The binder in this run covered a largely helical patch, together with an adjoining loop, on a hemerythrin-like domain-containing protein from a Deltaproteobacteria bacterium. That surface mixes charged and polar side chains with exposed leucines.

The target sequence: MPNRMDSMISKGAGKVKGVKARLDGLVGVFKTLAEQHGEVKVLLKRLQDKPEKKPELWPEIRRELLSHERGELRVVYPVLRQYVQTRALAEHHDQEATEMENLIEKLDLAQALDWRALYDQLVDTVIHHAEEEEKEIFPKALDAIGDQTAKDLDERFLAAKQHAASAV

The starting design, a 68-residue minibinder: MSKSIDERILEAAERAGGNLEKAKLYALLYVRTGDPEASRKALKYINKLSPEEQQRVFAVARAEKAKQ

Co-folded model of the target and the binder:
């Protein structure tokens, strides 16, 4: 479990990302997703810089990444696949999500010598994936589905994520 | 008396003819025993698999964990 300071910094980074996302025109689920990217990036970088924090940080990072991706795959990306403008992007995202989940699962199997290299690979993969979503997918998705659908998806996404988090 | 279940899993993993079955059996052995060598072998064969095949191996590992 992250300590109070790491949790506060993570939540603060999420709020900063949310303000930036809203200034970029993102609303509803896409603003929420950007916020969660900011939150987990802080924890990812903290563990990367402070490997001794693995017992307190890794369980939370793992739960967040898996539940976030599963919520996206269950709620958000099925809707995006219905639109020509975003169908190919959604298929690409789903492949990357599978590869990211496989990295997380390898980390569960890995011993100390392999763990660090796999973790560094995960950090790069998550950051690249989040940036691709925010820059390439979310704007086109919002344009395709509209503000009201994006807002309606937000509550469904958060419920699906919470359900997925209890299963990991 | 005779061989333990974990000894049988190890022998089956060593005899398995393909990467997928070896990966499943070494992952199962690691989840059951915590043996560092089973971890190394599981990852060796997992890394030779397609992403979809890797998901199938991890499903086996998760199922075994749920029994614990």
């Amino acid at each position: 479990m992250p300590n109070r300071m790491d949790s506060m910094i993570s939540k603060g980074a999420g709020k900063v990302k949310g303000v930036k996302a809203r200034l970029d025109g993102l609303v509803g689920v896409f603003k929420t997703l950007a916020e969660q990217h900011g939150e987990v990036k802080v924890l990812l970088k903290r563990l990367q810089d402070k490997p001794e924090k693995k017992p307190e940080l890794w369980p939370e990072i793992r739960r967040e990444l898996l539940s976030h991706e599963r919520g996206e795959l269950r709620v958000v990306y099925p809707v995006l696949r219905q639109y020509v403008q975003t169908r190919a992007l959604a298929e690409h995202h789903d492949q990357e999500a599978t590869e990211m989940e496989n990295l997380i699962e390898k980390l569960d199997l890995a011993q100390a010598l392999d763990w660090r290299a796999l973790y560094d690979q995960l950090v790069d993969t998550v950051i690249h994936h989040a940036e691709e979503e925010e820059k390439e997918i979310f704007p086109k998705a919002l344009d395709a589905i509209g503000d009201q659908t994006a807002k309606d998806l937000d509550e469904r996404f958060l419920a699906a994520k919470q359900h997925a988090a209890s299963a990991v | 008396m005779s061989k333990s279940i974990d000894e049988r899993i190890l022998e089956a993993a060593e005899r398995a003819g393909g990467n997928l079955e070896k990966a499943k059996l070494y992952a199962l052995l690691y989840v059951r025993t915590g043996d560092p060598e089973a971890s190394r072998k599981a990852l060796k064969y997992i890394n030779k698999l397609s992403p979809e095949e890797q998901q199938r191996v991890f499903a086996v590992a998760r199922a075994e964990k749920a029994k614990q």

All structures were computed, and each outcome came from comparing predicted interfaces, with nothing measured. Each design carried one swap made on the incumbent, the best design up to that point.

## Arginine 56 to glutamate

Following the swap of arginine 56 to glutamate, the complex showed greatly improved predicted binding. The starting design could not be placed on the target with confidence, whereas this one could. Yet Glu56, on the binder's fourth helix, made no lasting contact with the target, so the contacts did not explain the gain. The charge reversal may have acted indirectly. This design became the incumbent.

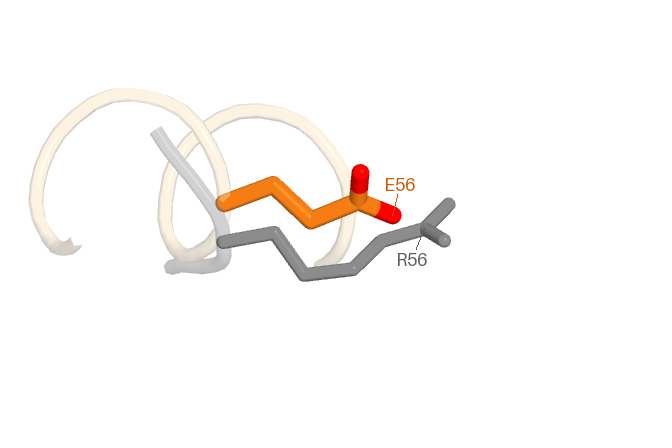
Arginine 56 to glutamate, with the old side chain in gray and the new in orange; target residues, blue in these close-ups, are too distant to appear here. Each close-up shows one of several predicted models, with close polar atoms joined by dashes; the text follows the consensus of the predictions, so the two can differ.

## Asparagine 47 to aspartate

The asparagine 47 to aspartate variant was predicted to bind far more weakly than the incumbent. Asn47, on the binder's third helix, had hydrogen-bonded to the target's Lys106, and with aspartate the model found no reliable placement. A carboxylate ought to suit a lysine, so local chemistry offered no ready explanation. Asn47 stayed.

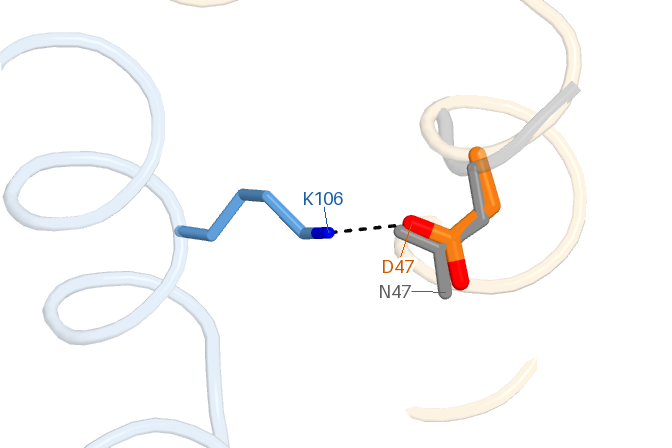
Asparagine 47 to aspartate, with the target's Lys106.

## Proline 51 to glutamate

Proline 51 to glutamate was a probable large impairment. The backbone of Pro51, in the fourth helix, had formed a hydrogen bond with the target's Asn102; afterward the docking became uncertain. Glutamate has the same backbone carbonyl, so the loss may have reflected proline's rigidity, or the cost of adding an acid near target glutamates. Proline was retained.

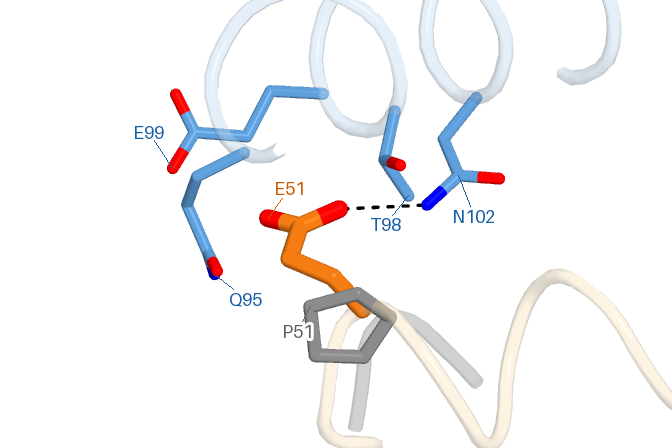
Proline 51 to glutamate, with the target's Gln95, Thr98, Glu99 and Asn102.

## Glutamine 55 to lysine

With glutamine 55 changed to lysine, predicted binding fell sharply. Gln55, on the fourth helix, had only grazed the target's Thr98 and Asn102, while lysine packed against Thr98 alone. Distant contacts shifted too. The binder's Pro36 and Ser39 settled against Gln111 as its Tyr30 lost packing there, and its Leu43 traded Asp114 for Leu109. This suggested that the whole binder had reseated less favorably, and the swap was dropped.

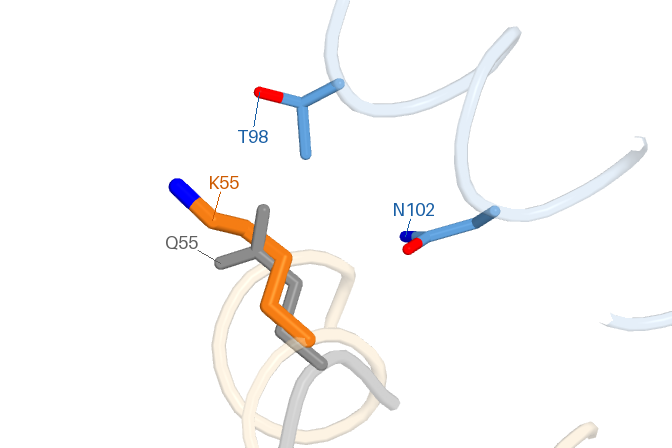
Glutamine 55 to lysine, with the target's Thr98 and Asn102.

## Proline 36 to asparagine

Set against the incumbent, the proline 36 to asparagine variant was a much weaker binder in the model. Pro36 had just brushed Gln111 in the target's loop, and without it no dependable complex emerged. So light a contact hardly accounted for that; more plausibly, proline helped set the start of the third helix. It was kept.

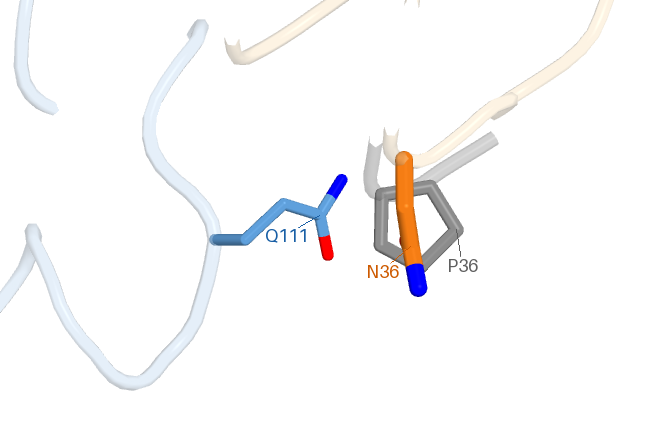
Proline 36 to asparagine, with the target's Gln111.

## Serine 39 to threonine

Serine 39 to threonine gave a steep predicted loss. Ser39, on the third helix, had hydrogen-bonded to the backbone of the target's Leu109, and the threonine design had no well-defined position on the target. Threonine keeps the hydroxyl, but its extra methyl may not have fitted so close to the target's main chain. Serine remained.

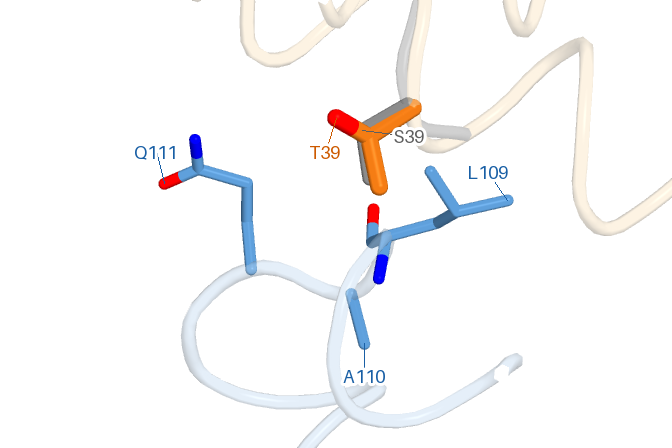
Serine 39 to threonine, laid onto the earlier design's pose, with the target's Leu109, Ala110 and Gln111.

## Leucine 43 to aspartate

After leucine 43 was swapped to aspartate, computed binding was severely impaired. From the third helix, Leu43 had nestled among the target's Lys106, Ala110, Asp114 and Leu118. The aspartate design could not be docked convincingly, presumably because it put a short, charged group into a partly hydrophobic hollow beside another acid. The incumbent stood.

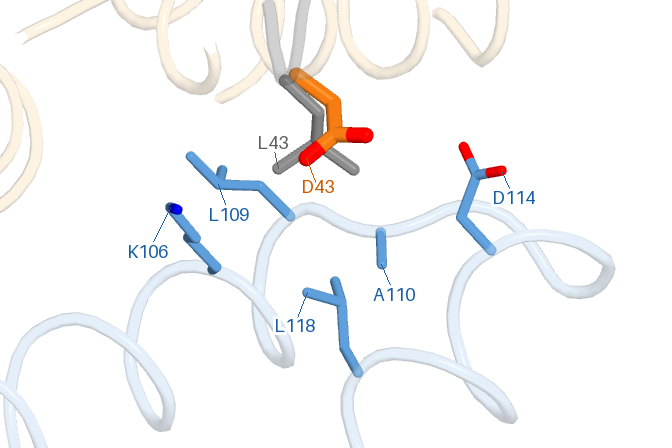
Leucine 43 to aspartate, with the target's Lys106, Leu109, Ala110, Asp114 and Leu118.

## Arginine 40 to histidine

The arginine 40 to histidine variant was predicted to be a stronger binder than the incumbent. Arg40, also on the third helix, had made only glancing contact with the target's Asp114, despite its complementary charge. Histidine formed a hydrogen bond to that residue, perhaps because its shorter, less flexible side chain held a donor at the right distance. His40 was carried forward alongside Glu56.

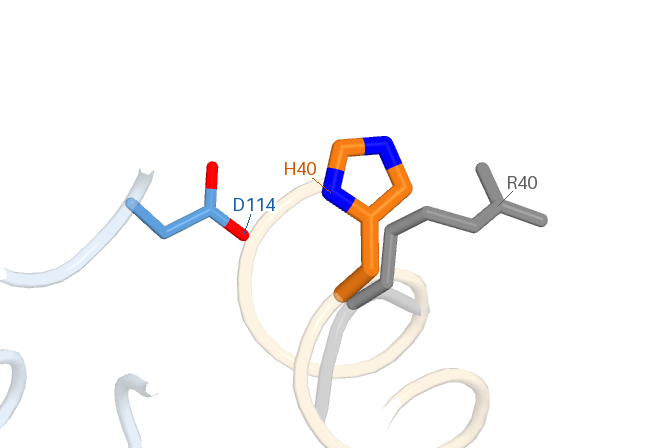
Arginine 40 to histidine, with the target's Asp114.

## Tyrosine 30 to valine

Tyrosine 30 to valine was a probable improvement. Tyr30, on the second helix, had packed against the target's Leu109 and Gln111 and hydrogen-bonded to the latter. Valine kept only the Leu109 contact, while the binder's Ser39 gained packing on Gln111. Removing the bulky ring may have let the target's loop sit more comfortably, outweighing the lost hydrogen bond. Val30 joined the incumbent.

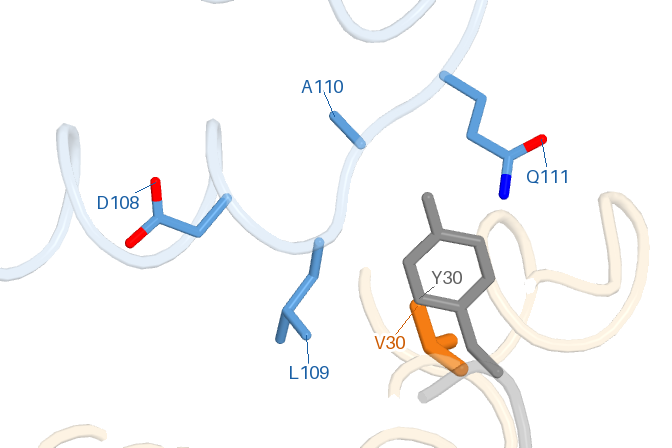
Tyrosine 30 to valine, with the target's Asp108, Leu109, Ala110 and Gln111.

## Asparagine 47 to aspartate, with His40 and Val30

Following asparagine 47 to aspartate in this newer background, predicted binding was about unchanged. The hydrogen bond to the target's Lys106 became a salt bridge, with no clear benefit, so Asn47 stayed. The same swap had earlier been very costly. The incumbent may have grown more tolerant since, but in neither setting did the added charge pay.

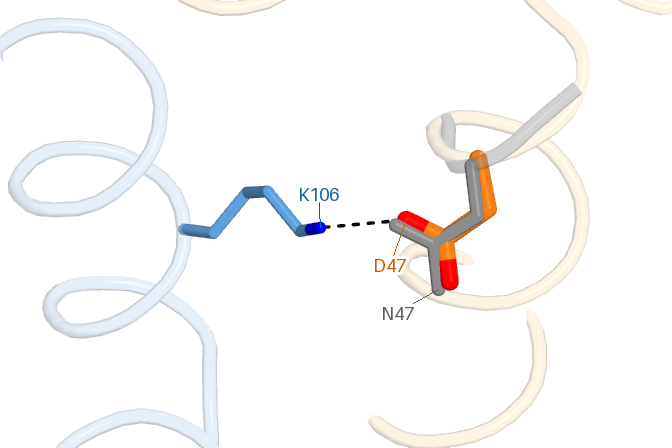
Asparagine 47 to aspartate, with the target's Lys106.

## Aspartate 6 to asparagine

The aspartate 6 to asparagine variant came out roughly equivalent to the incumbent in predicted binding. Neither side chain, on the first helix, engaged the target consistently, which probably explained why removing the charge mattered little. The swap was not adopted.

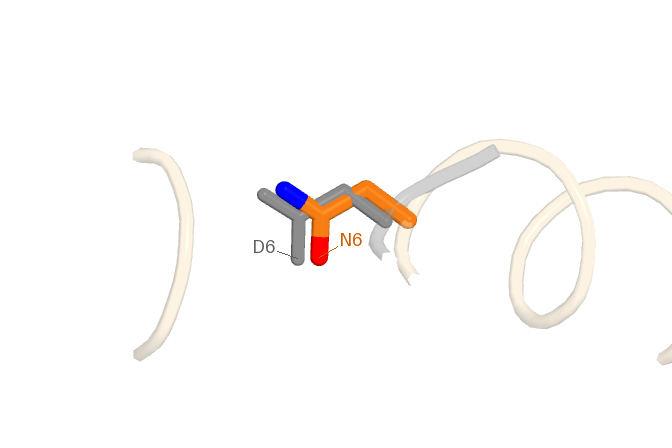
Aspartate 6 to asparagine, with no target residue close enough to draw.

## Lysine 67 to alanine

Lysine 67 to alanine was a probable wash. This position, at the tail of the fourth helix, had no persistent target contact before or after, so trimming the side chain removed nothing from the interface. Lysine was left in place.

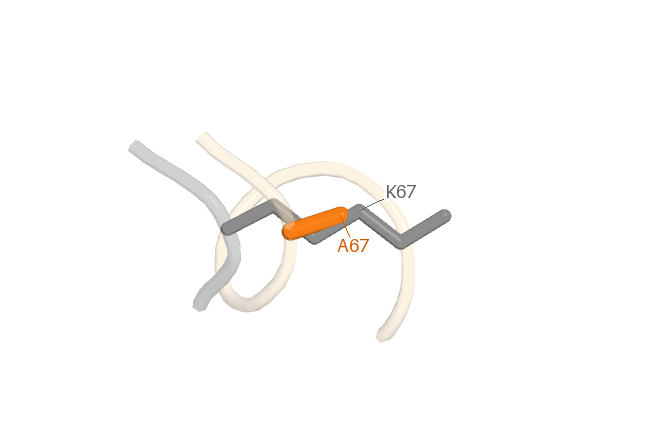
Lysine 67 to alanine, with no target residue close enough to draw.

## Isoleucine 5 to leucine

With isoleucine 5 changed to leucine, modelled binding stayed much the same. This was a conservative hydrophobic exchange on the first helix, and neither residue held a contact with the target. The incumbent kept isoleucine.

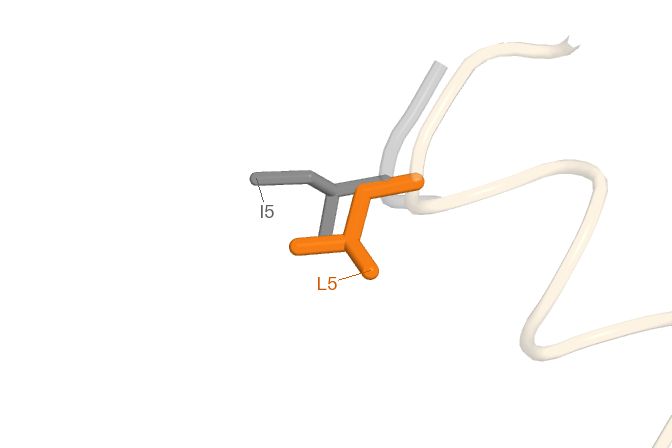
Isoleucine 5 to leucine, with no target residue close enough to draw.

## Phenylalanine 58 to histidine

The phenylalanine 58 to histidine variant was expected to bind far less well than the incumbent. Phe58, on the fourth helix, had lain across the target's Asn102, Glu105, Lys106 and Leu109; with histidine, the model lost confidence in the complex. The smaller, more polar ring was probably a poor cover for the leucine and the aliphatic stems of its neighbors. Phenylalanine stayed.

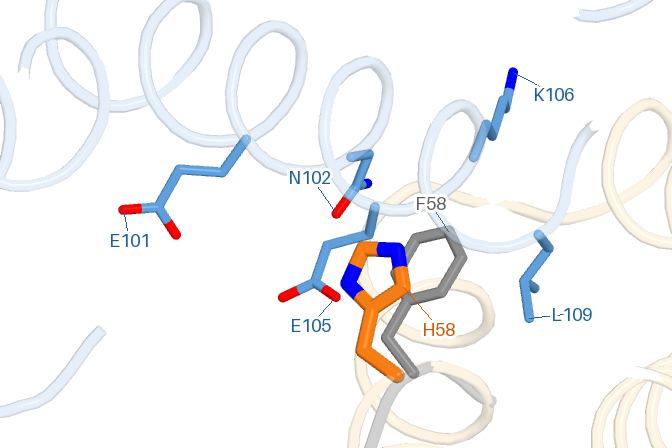
Phenylalanine 58 to histidine, laid onto the earlier design's pose, with the target's Glu101, Asn102, Glu105, Lys106 and Leu109.

## Histidine 40 to phenylalanine

Histidine 40 to phenylalanine was a probable impairment. The hydrogen bond to the target's Asp114 gave way to a marginal contact, much as arginine had made. Phenylalanine offers a ring but no donor, which supported the idea that histidine's advantage lay in a well-placed hydrogen bond. His40 was retained.

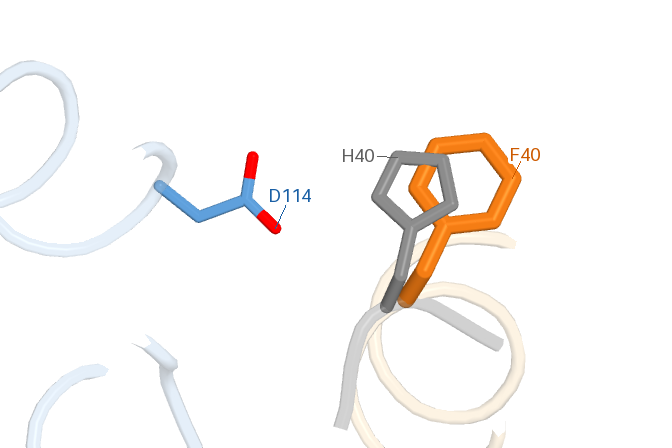
Histidine 40 to phenylalanine, with the target's Asp114.

## Leucine 43 to phenylalanine

Following leucine 43 to phenylalanine, predicted binding dropped heavily. The ring still packed against the target's Lys106, Ala110 and Leu118, and exchanged Asp114 for Leu109. However, hydrogen bonds vanished from the binder's Gly34 backbone to Gln111, from its Ser39 to the Leu109 backbone, and from its His40 to Asp114. The larger side chain seemed to wedge the surfaces apart, and leucine was kept.

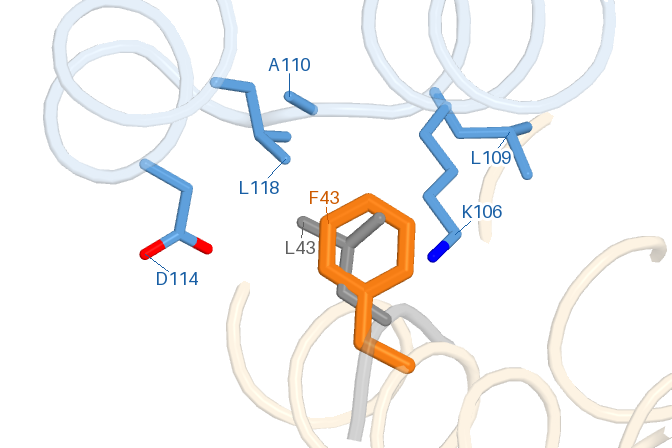
Leucine 43 to phenylalanine, with the target's Lys106, Leu109, Ala110, Asp114 and Leu118.

## What the target wanted

The best design overall combined arginine 56 to glutamate, arginine 40 to histidine and tyrosine 30 to valine. It had a confidently modelled interface and was predicted to bind far better than the start.

Its sequence: MSKSIDERILEAAERAGGNLEKAKLYALLVVRTGDPEASHKALKYINKLSPEEQQEVFAVARAEKAKQ

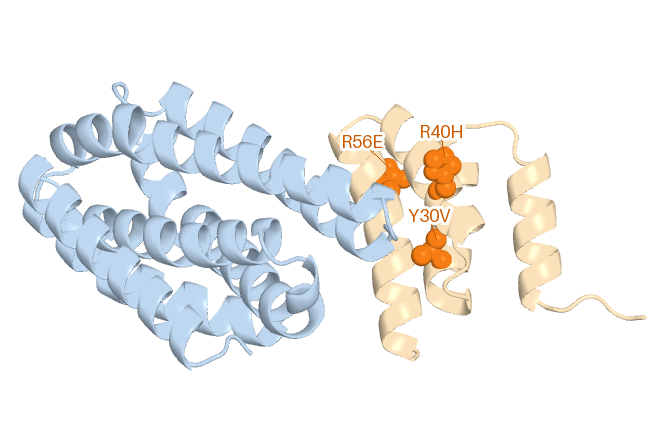
The final complex, with the target in pale blue, the binder in pale orange and the side chains that differ from the start as orange spheres.

The predictions favored an interface carried mainly by the binder's third and fourth helices. Its hydrophobic anchors were Leu43, fitted between the target's Ala110 and Leu118, and Phe58, spread over the surface from Asn102 to Leu109. A compact Val30 against Leu109 did better than tyrosine.

Around these, the predictions favored closely fitted polar groups: a small Ser39 for the Leu109 backbone, His40 for Asp114, Asn47 for Lys106 and Gln55, which in the final model hydrogen-bonded to Asn102. Prolines were preferred at binder positions 36 and 51, and glutamate over arginine at 56, though the contacts did not show why. The binder's Gly34 backbone met Gln111, its Ile46 packed against Lys106 and its Arg62 formed a salt bridge with Glu105, but none of these was varied.

The swaps at binder positions 5, 6 and 67 made little difference. The predictions argued against charge or extra bulk at 43, branching at 39, a polar ring at 58, lysine at 55, and any side chain at 40 that could not hydrogen-bond to the target's Asp114.